# A minibinder against an alveolate phosphatase-domain protein

A loop phenylalanine stood out in a site otherwise rich in charged side chains. It belonged to the target, a tyrosine-specific protein phosphatase domain-containing protein from Alveolata.

Target sequence: MATLLPCRTSAALAHSPISQPQPPPLKIFSIRLPDSSAAIGISECPGKRDRDLTADLDAIAASGASLVLTLIEKSEMERLGVAGIGEAVFERGMRWRHLPIRDFNAPGSLFETAWVNGGGHEARAVLRKGGRVHVHCRGGIGRAGTISARLLVELGIFTPEDAIDMVRSARPGAIETLDQERHVRQCRAVVDERHHDRGAMRERDN

Starting minibinder, 70 residues: MRYIRIYEAMTPEEKKQYEEQREKVAKLRKKNRENDDDDADDRLDDEQYRFLARIERRVRRRMRRLRRRR

Structure prediction before any mutation:
């Protein structure tokens, strides 16, 4: 852990800007894929509480993300004052998927339906093309860590153990509960069908 | 350093401390979330980071010592 990324500008060291108490820049933990420019970014919820949603989404866009996955529930978005995340993501030319997961839980059926019906395919496609997917929940630890690890497994080149290792190496403490860890260990590689993406190409083979 | 390499090099006592700390942190975070106290969550993150850094340093020192002996 001496090699832990200094993933935080210490609020104690920054002790707030002297003239204006402002939160530090959004911390984004990067999980880089080997032999690729692809990465998964993990953060706490942009704009939550006293954070600046505009500045945080600017930081996410500047990191190179093209897709943002928001894992907090709608009621959490309202309590945290971040109902505008989706709009702010779109305004910066990124794609957005709201895929709620109950706090401290593995994904439920609502998540699974959305994931199987396109969300997972989109996220995997970004990574397979060398792009960046940004994943956040409230704290950027449990839910975001779990889905980040799941994505890695589903790419088909990492075991669940490798994925957990990659995520926890980038974001210490990630994947918070036993149920979340168990979920990752049950994940499998996903083969995305080419001709659904390129239907016309399939007919040309005849 | 890779997380799995540190974890596998932990003693049984260190693994127990690590797992107990994970459980403690999750329980406290749940309480902080029930109280809508994100500042408490930030302090908890700092505590967890310091805890993990201490274990990693101990493991790394032990590993270096064993390798120098060959």
């Amino acid at each position: 852990m001496a090699t832990l990324l200094p993933c935080r500008t210490s609020a104690a060291l920054a002790h707030s800007p002297i003239s204006q108490p402002q939160p530090p820049p959004l911390k984004i933990f990067s999980i880089r894929l080997p032999d690729s420019s692809a990465a998964i970014g993990i953060s706490e919820c942009p704009g939550k509480r006293d954070r600046d949603l505009t500045a945080d989404l600017d930081a996410i866009a500047a990191s190179g993300a093209s897709l943002v996955l928001t894992l907090i529930e709608k009621s959490e978005m309202e309590r945290l004052g971040v109902a505008g995340i989706g709009e702010a993501v779109f305004e910066r030319g990124m794609r957005w998927r709201h895929l709620p997961i109950r706090d401290f839980n593995a994904p439920g059926s609502l998540f699974e339906t959305a994931w199987v019906n396109g969300g997972g395919h989109e996220a995997r496609a970004v990574l397979r093309k060398g792009g960046r997917v940004h994943v956040h929940c409230r704290g950027g630890i449990g839910r975001a860590g779990t889905i980040s690890a799941r994505l890695l497994v589903e790419l088909g080149i990492f075991t669940p153990e490798d994925a957990i290792d990659m995520v926890r190496s980038a974001r210490p403490g990630a994947i918070e509960t036993l149920d979340q860890e168990r979920h990752v260990r049950q994940c499998r590689a996903v083969v995305d069908e080419r001709h659904h993406d390129r239907g016309a190409m399939r007919e040309r083979d005849n | 350093m890779r997380y799995i390499r540190i974890y596998e090099a932990m003693t049984p006592e260190e693994k127990k401390q690590y797992e107990e700390q994970r459980e403690k942190v999750a329980k406290l975070r749940k309480k902080n979330r029930e109280n809508d106290d994100d500042d408490a969550d930030d302090r908890l993150d700092d505590e967890q980071y310091r805890f993990l850094a201490r274990i990693e340093r101990r493991v790394r020192r032990r590993m270096r010592r064993l390798r120098r002996r060959r």

Every structure and effect described here came from computational prediction, not measurement.

At the start, the binder's N-terminal loop ran along target Asp165, Arg168 and Ser169. Its first helix faced target Phe104 and Glu176, and its second reached from target Arg49 and Arg138 to Pro172. Each design was made from the best one so far, called the parent, and compared with it. All swaps were in the binder.

## 1. R29E and L52F

Together, R29E and L52F were predicted to be severely damaging. Binder Arg29 had rested on target Phe104 and formed a salt bridge with Glu176, while binder Leu52 had lain against target Pro172. The new complex could not be placed reliably. Repulsion between the new glutamate and target Glu176 was a plausible cause, though neither swap was tested alone.

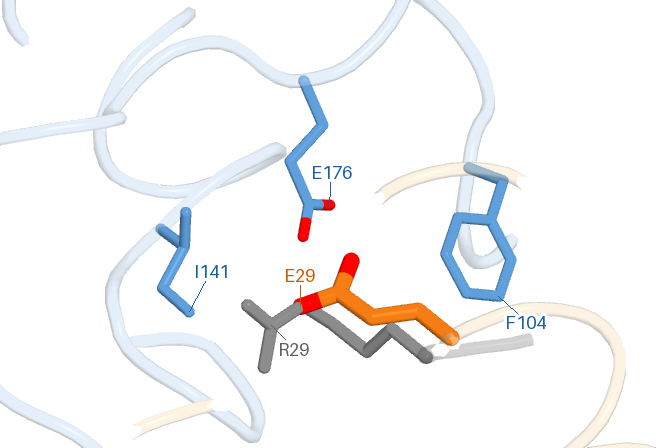
R29E beside target Phe104, Ile141 and Glu176, with the old side chain gray, the new one orange and target residues blue. Throughout, dashed lines are the polar contacts of just the one model drawn; the text goes by what most predictions agree on, which may be fewer bonds.

## 2. R22H and D38E

The calculation strongly disfavored R22H with D38E. In the parent, binder Arg22 had paired with target Glu181 and hydrogen-bonded to the Ile175 backbone, and binder Asp38 had paired with target Arg49 and Arg138. No trustworthy arrangement emerged for the variant, so its contacts could not explain the loss.

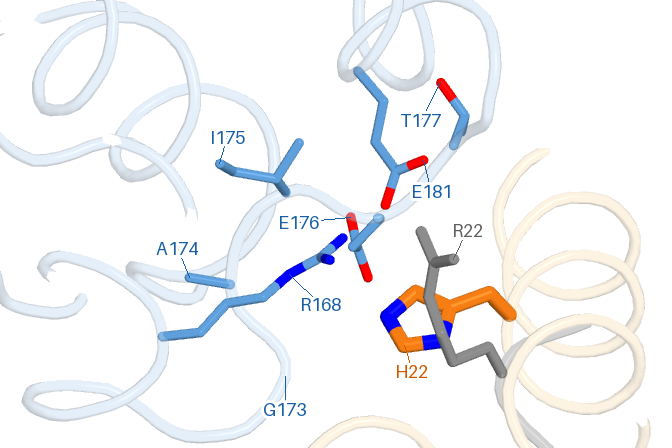
R22H with target Arg168, Ile175 and Glu181.

## 3. I4N and A53M

A design carrying I4N and A53M was predicted to bind more weakly. Binder Asn4 kept the isoleucine's packing and backbone hydrogen bond to target Asp165, and position 53 made no lasting contact with either side chain. Binder Arg2 lost its salt bridge to target Asp165, but neighboring residues gained packing there, leaving the cause unclear.

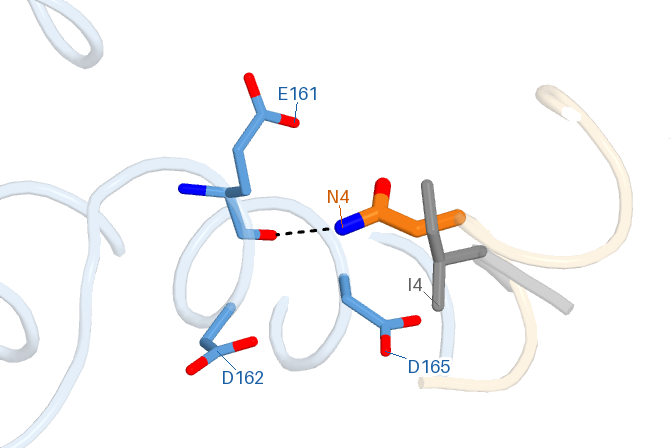
I4N next to target Glu161, Asp162 and Asp165.

## 4. D45I and E56Y

The swaps D45I and E56Y were predicted to be advantageous, and both were carried forward. In the binder's second helix, Asp45 had only grazed target Ile141 and Arg171, and binder Glu56 had lacked a steady partner. Now Ile45 packed against target Ile141, and Tyr56 against target Arg168 and Ser169.

Trading little-used carboxylates for side chains able to bury surface probably helped. The binder also shifted and rearranged its loop contacts, so neither swap could be credited alone.

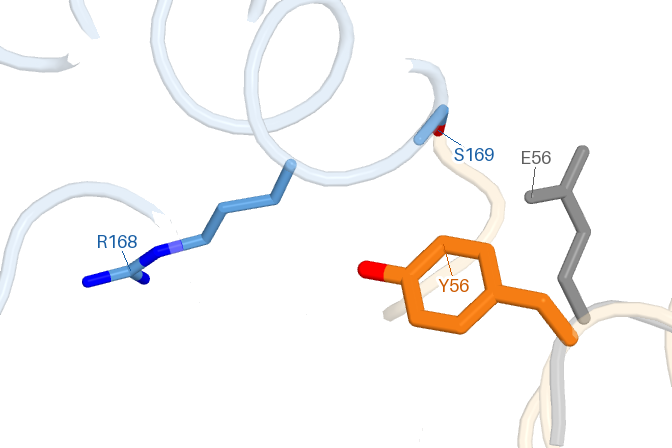
E56Y by target Arg168 and Ser169, with the old binder laid onto the new pose.

## 5. M1S, Y7F, R29K and L52I

Combining M1S, Y7F, R29K and L52I was predicted to be highly deleterious. Binder position 1 lost its contact with target Pro34, and position 7 its backbone hydrogen bond to target Asp165. Binder Lys29 still reached target Phe104 and Glu176, and binder Ile52 still met target Pro172. Elsewhere, binder Asp41 and Asp42 lost salt bridges to target Arg138 and Lys48, respectively. Several modest losses may have added up.

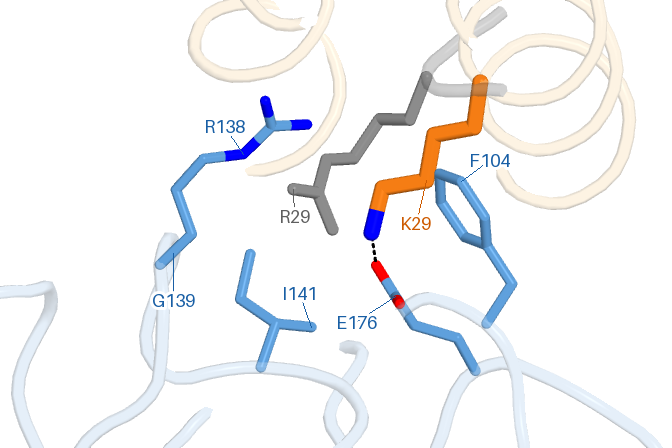
R29K among target Phe104, Arg138, Ile141 and Glu176.

## 6. Y49F and Y56R

With Y49F and Y56R, the design was predicted to bind far worse. Binder position 49 stayed on target Phe29 but exchanged Pro172 for Lys27. Binder Arg56 hydrogen-bonded to the target Ser169 backbone, giving up the tyrosine's packing on Arg168 and Ser169. Putting a positive charge near a target arginine may have been costly, as may the loss of binder Tyr3's contacts with target Asp162 and Asp165.

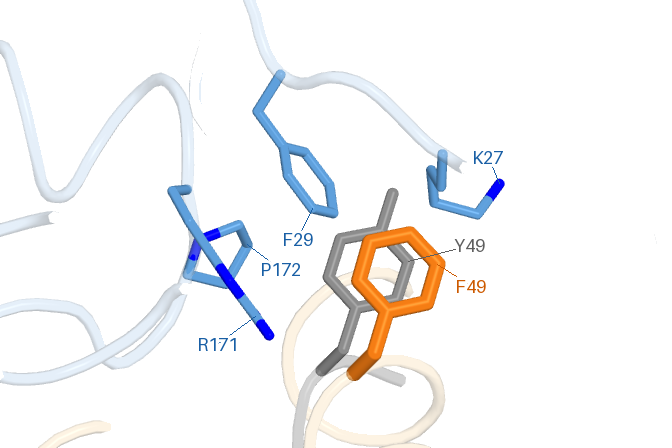
Y49F with target Lys27, Phe29, Arg171 and Pro172.

## 7. Y3R and R22D

Y3R with R22D was predicted to be neutral, and the parent was retained. Binder Tyr3 had packed against target Asp162, Asp165 and Met166, with hydrogen bonds as well, whereas Arg3 formed salt bridges to the aspartates. Binder Asp22 gave up the arginine's bonds to target Ile175 and Glu181 and merely brushed Gly173. Either both swaps mattered little, or a gain at one offset a loss at the other.

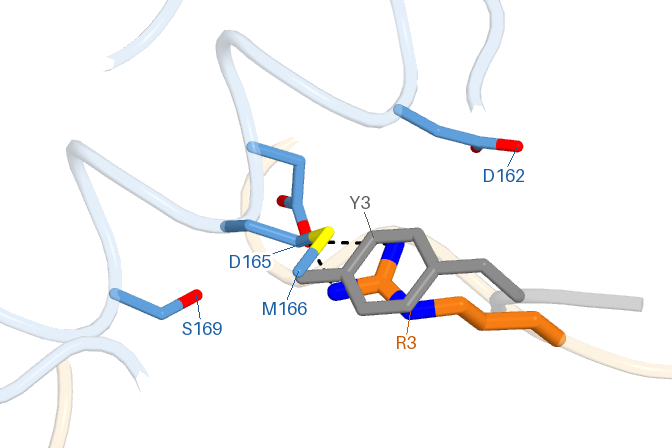
Y3R facing target Asp162, Asp165, Met166 and Ser169.

## 8. R29Q and I45E

The pair R29Q and I45E was heavily disfavored by the calculation. Binder Gln29 stayed on target Phe104, but a hydrogen bond replaced the salt bridge to Glu176. Binder Glu45 still touched target Ile141 while bringing a negative charge near Glu176. Making this part of the binder more acidic probably suited that glutamate poorly, even though binder Arg33 gained a salt bridge to it.

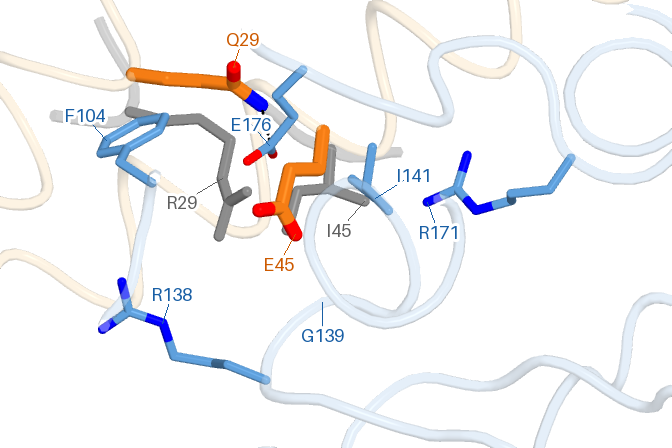
R29Q and I45E around target Phe104, Ile141 and Glu176.

## 9. R33N and D42P

R33N and D42P gave a design predicted to bind much more weakly. Binder Asn33 kept contact with target Phe104 and removed a positive charge near Arg79 and Arg138. Binder Pro42, however, lost the aspartate's salt bridges to target Lys48 and Arg49, and binder Asp38 and Asp41 also lost ion pairs. Proline lacks both a charge and a backbone NH, so it may have disturbed the acidic start of the second helix.

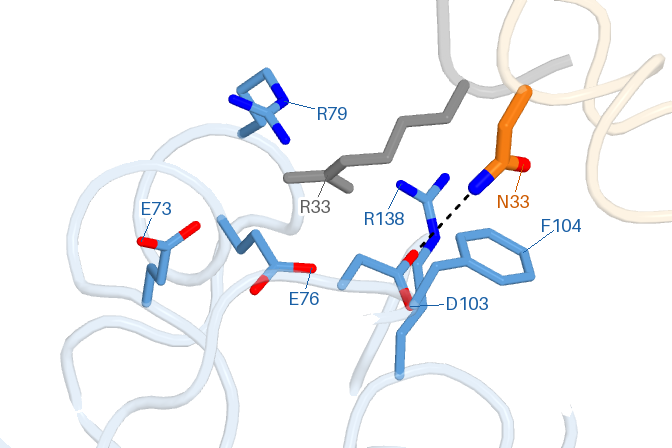
R33N near target Arg79, Asp103, Phe104 and Arg138.

## 10. I6V and L52F

Introducing I6V and L52F was predicted to be beneficial, and this design became the parent. Binder Val6 preserved the backbone hydrogen bond to target Asp165. Where binder Leu52 had covered target Pro172, Phe52 also covered Gly173, and binder Tyr18 gained a hydrogen bond to target Arg168.

A flat ring suits the surface of a proline and glycine, which probably contributed. The result also pointed to R29E as the likelier problem in design 1, although the parent differed.

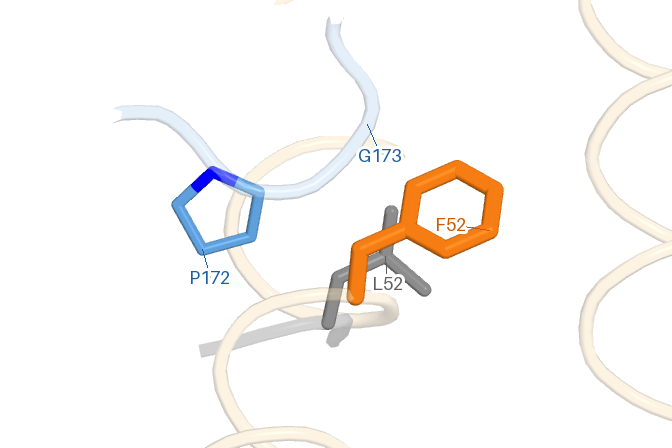
L52F against target Pro172 and Gly173.

## 11. M1F, Y3H, Q48F and A53Y

The set M1F, Y3H, Q48F and A53Y was predicted to be very damaging. Binder Phe1 left target Pro34, and binder His3 kept none of the tyrosine's contacts with target Asp162, Asp165 and Met166. In the second helix, Phe48 lost target Ile141, and Tyr53 only skimmed target Pro172, where alanine had fitted. With contact lost at every swapped position, no single culprit stood out.

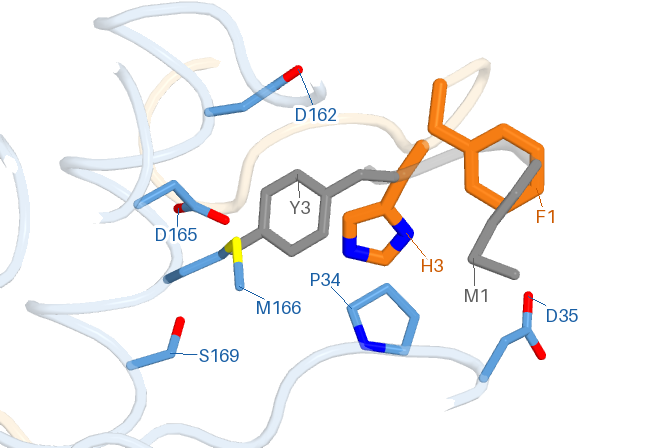
Y3H and M1F with target Pro34, Asp162, Asp165 and Met166.

## 12. Q21N and R22M

Q21N and R22M were predicted to be tolerated, with no real gain, so the parent stayed. Binder position 21 had no steady partner before or after. Binder Met22 settled on target Gly173, giving up the arginine's bonds to Glu181 and the Glu176 backbone. Relief of repulsion from target Arg168 may have balanced that loss.

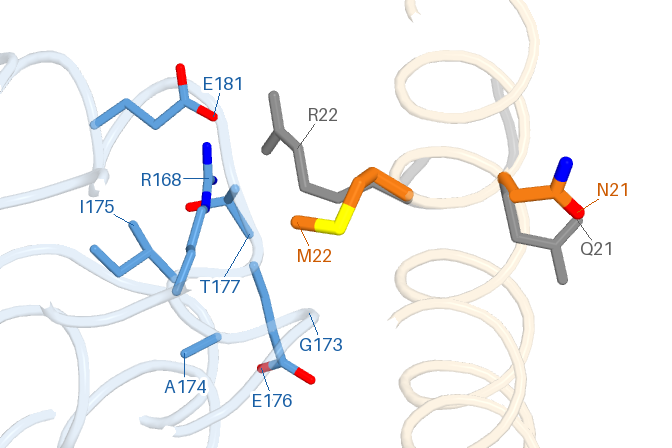
R22M and Q21N near target Arg168, Gly173, Glu176 and Glu181.

## 13. Y18H, R22M, A26L and R60Q

The design with Y18H, R22M, A26L and R60Q was predicted to bind more tightly, and all four swaps were kept. Binder Ala26 had scarcely reached the target, whereas Leu26 packed against target Phe104 and Thr177. Binder Met22 again lay on target Gly173. Binder His18 and Gln60 lost their predecessors' hydrogen bonds to target Arg168 and Ser169, respectively.

Since R22M had appeared in a neutral design, added nonpolar contact from Leu26 was the likeliest source of the gain, though it was not isolated.

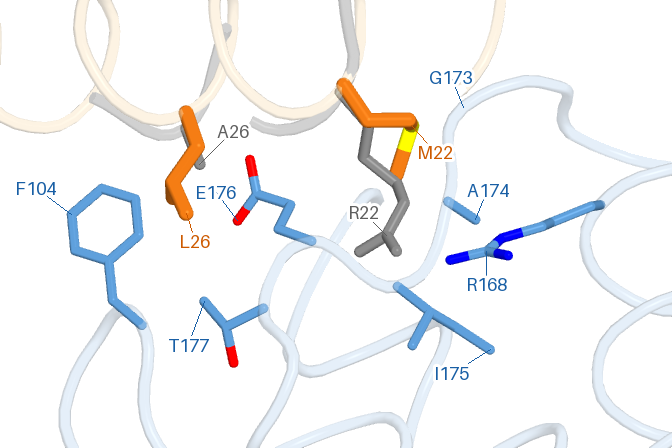
R22M and A26L beside target Phe104, Gly173 and Thr177.

## 14. R5Y and Y49I

The calculation disfavored R5Y with Y49I. Binder Tyr5 still lay along target Asp162 and Asp165 but could not replace the arginine's salt bridge to Asp162. Binder Ile49 kept target Phe29 and Arg171 while losing Pro172, and binder Tyr3 lost contacts with the target aspartates. Poorer charge pairing and the shorter reach at position 49 could each have contributed.

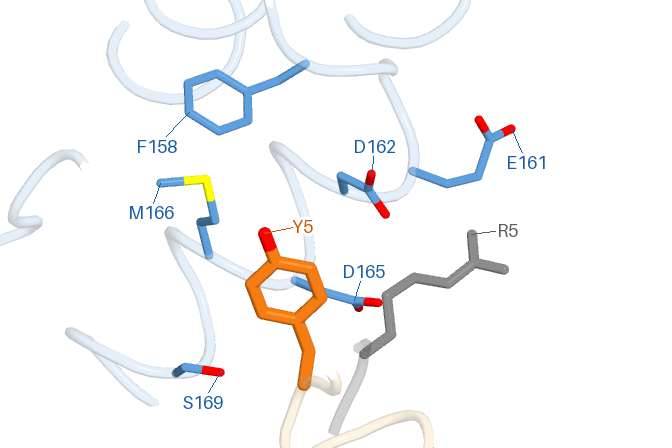
R5Y alongside target Glu161, Asp162, Asp165 and Met166.

## 15. M22R and Q48I

Making M22R and Q48I was predicted to be neutral, and neither was carried forward. Binder Arg22 recovered its bonds to target Glu181 and the nearby backbone, along with its closeness to positive Arg168. Binder Ile48 exchanged the glutamine's hydrogen bond to target Arg171 for packing on Ile141. The polar and nonpolar trades appeared roughly to cancel.

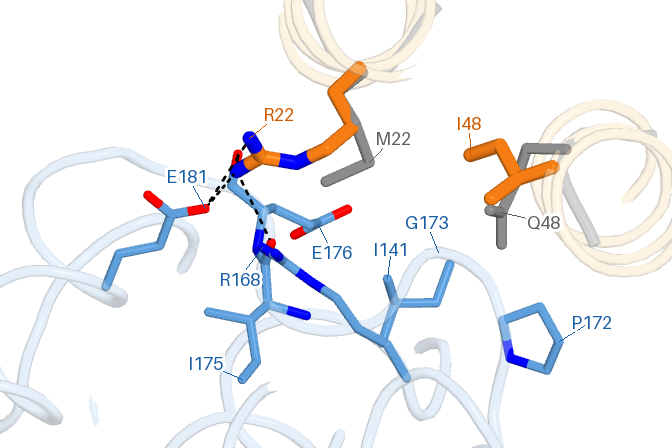
M22R and Q48I with target Ile141, Arg168, Glu176 and Glu181.

## 16. M22R, L26P, Q48F and F52Y

Taken together, M22R, L26P, Q48F and F52Y were predicted to be strongly deleterious. Binder Pro26 touched target Glu176 but lost the leucine's packing on Phe104 and Thr177. Binder Arg22 paired with target Glu181, binder Phe48 traded a hydrogen bond to target Arg171 for contact with Gly173, and binder Tyr52 kept the old ring's contacts. Proline within the first helix was the most plausible cause, though the other swaps could not be excluded.

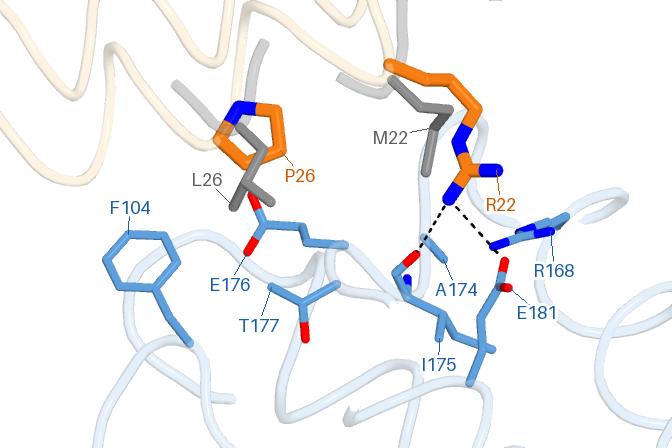
M22R and L26P near target Phe104, Glu176, Thr177 and Glu181.

## The final design

Design 13 was the best overall and was predicted to bind far better than the start, in a confidently modelled complex. It carried I6V, Y18H, R22M, A26L, D45I, L52F, E56Y and R60Q.

Final sequence: MRYIRVYEAMTPEEKKQHEEQMEKVLKLRKKNRENDDDDADDRLIDEQYRFFARIYRRVQRRMRRLRRRR

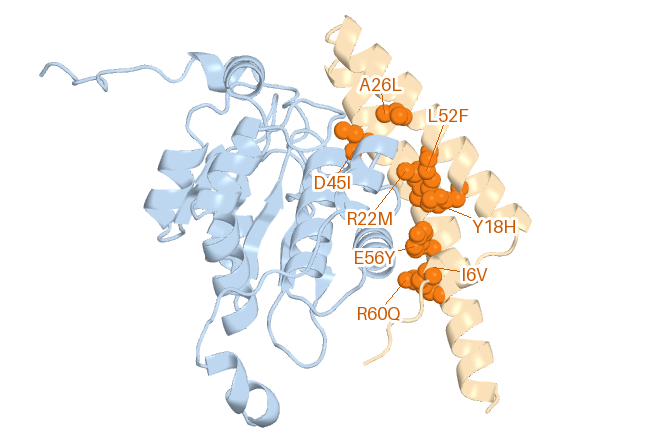
The whole final complex, with the target pale blue, the binder pale orange and side chains that differ from the start as orange spheres.

## What the predictions favored

The predictions favored nonpolar packing from both binder helices: Leu26 on target Phe104, Ile45 on target Ile141, and aromatic rings at 49, 52 and 56 around target Pro172. Because swaps always came in groups, these preferences remained inferences.

Matched charges surrounded that packing. Binder Arg29 lay on target Phe104 and paired with Glu176, while binder aspartates 38, 39, 41 and 42 met the target's basic patch around Arg49 and Arg138. The binder's loop held target Asp162 and Asp165 through backbone hydrogen bonds, Tyr3 and Arg5. Binder position 22 was more permissive, accepting arginine or methionine.

Changes to avoid, judging by the disfavored designs, included replacing binder Arg29 or Tyr49, even conservatively, and introducing glutamate at 45, phenylalanine at 48, arginine at 56, or proline at helical positions 26 and 42.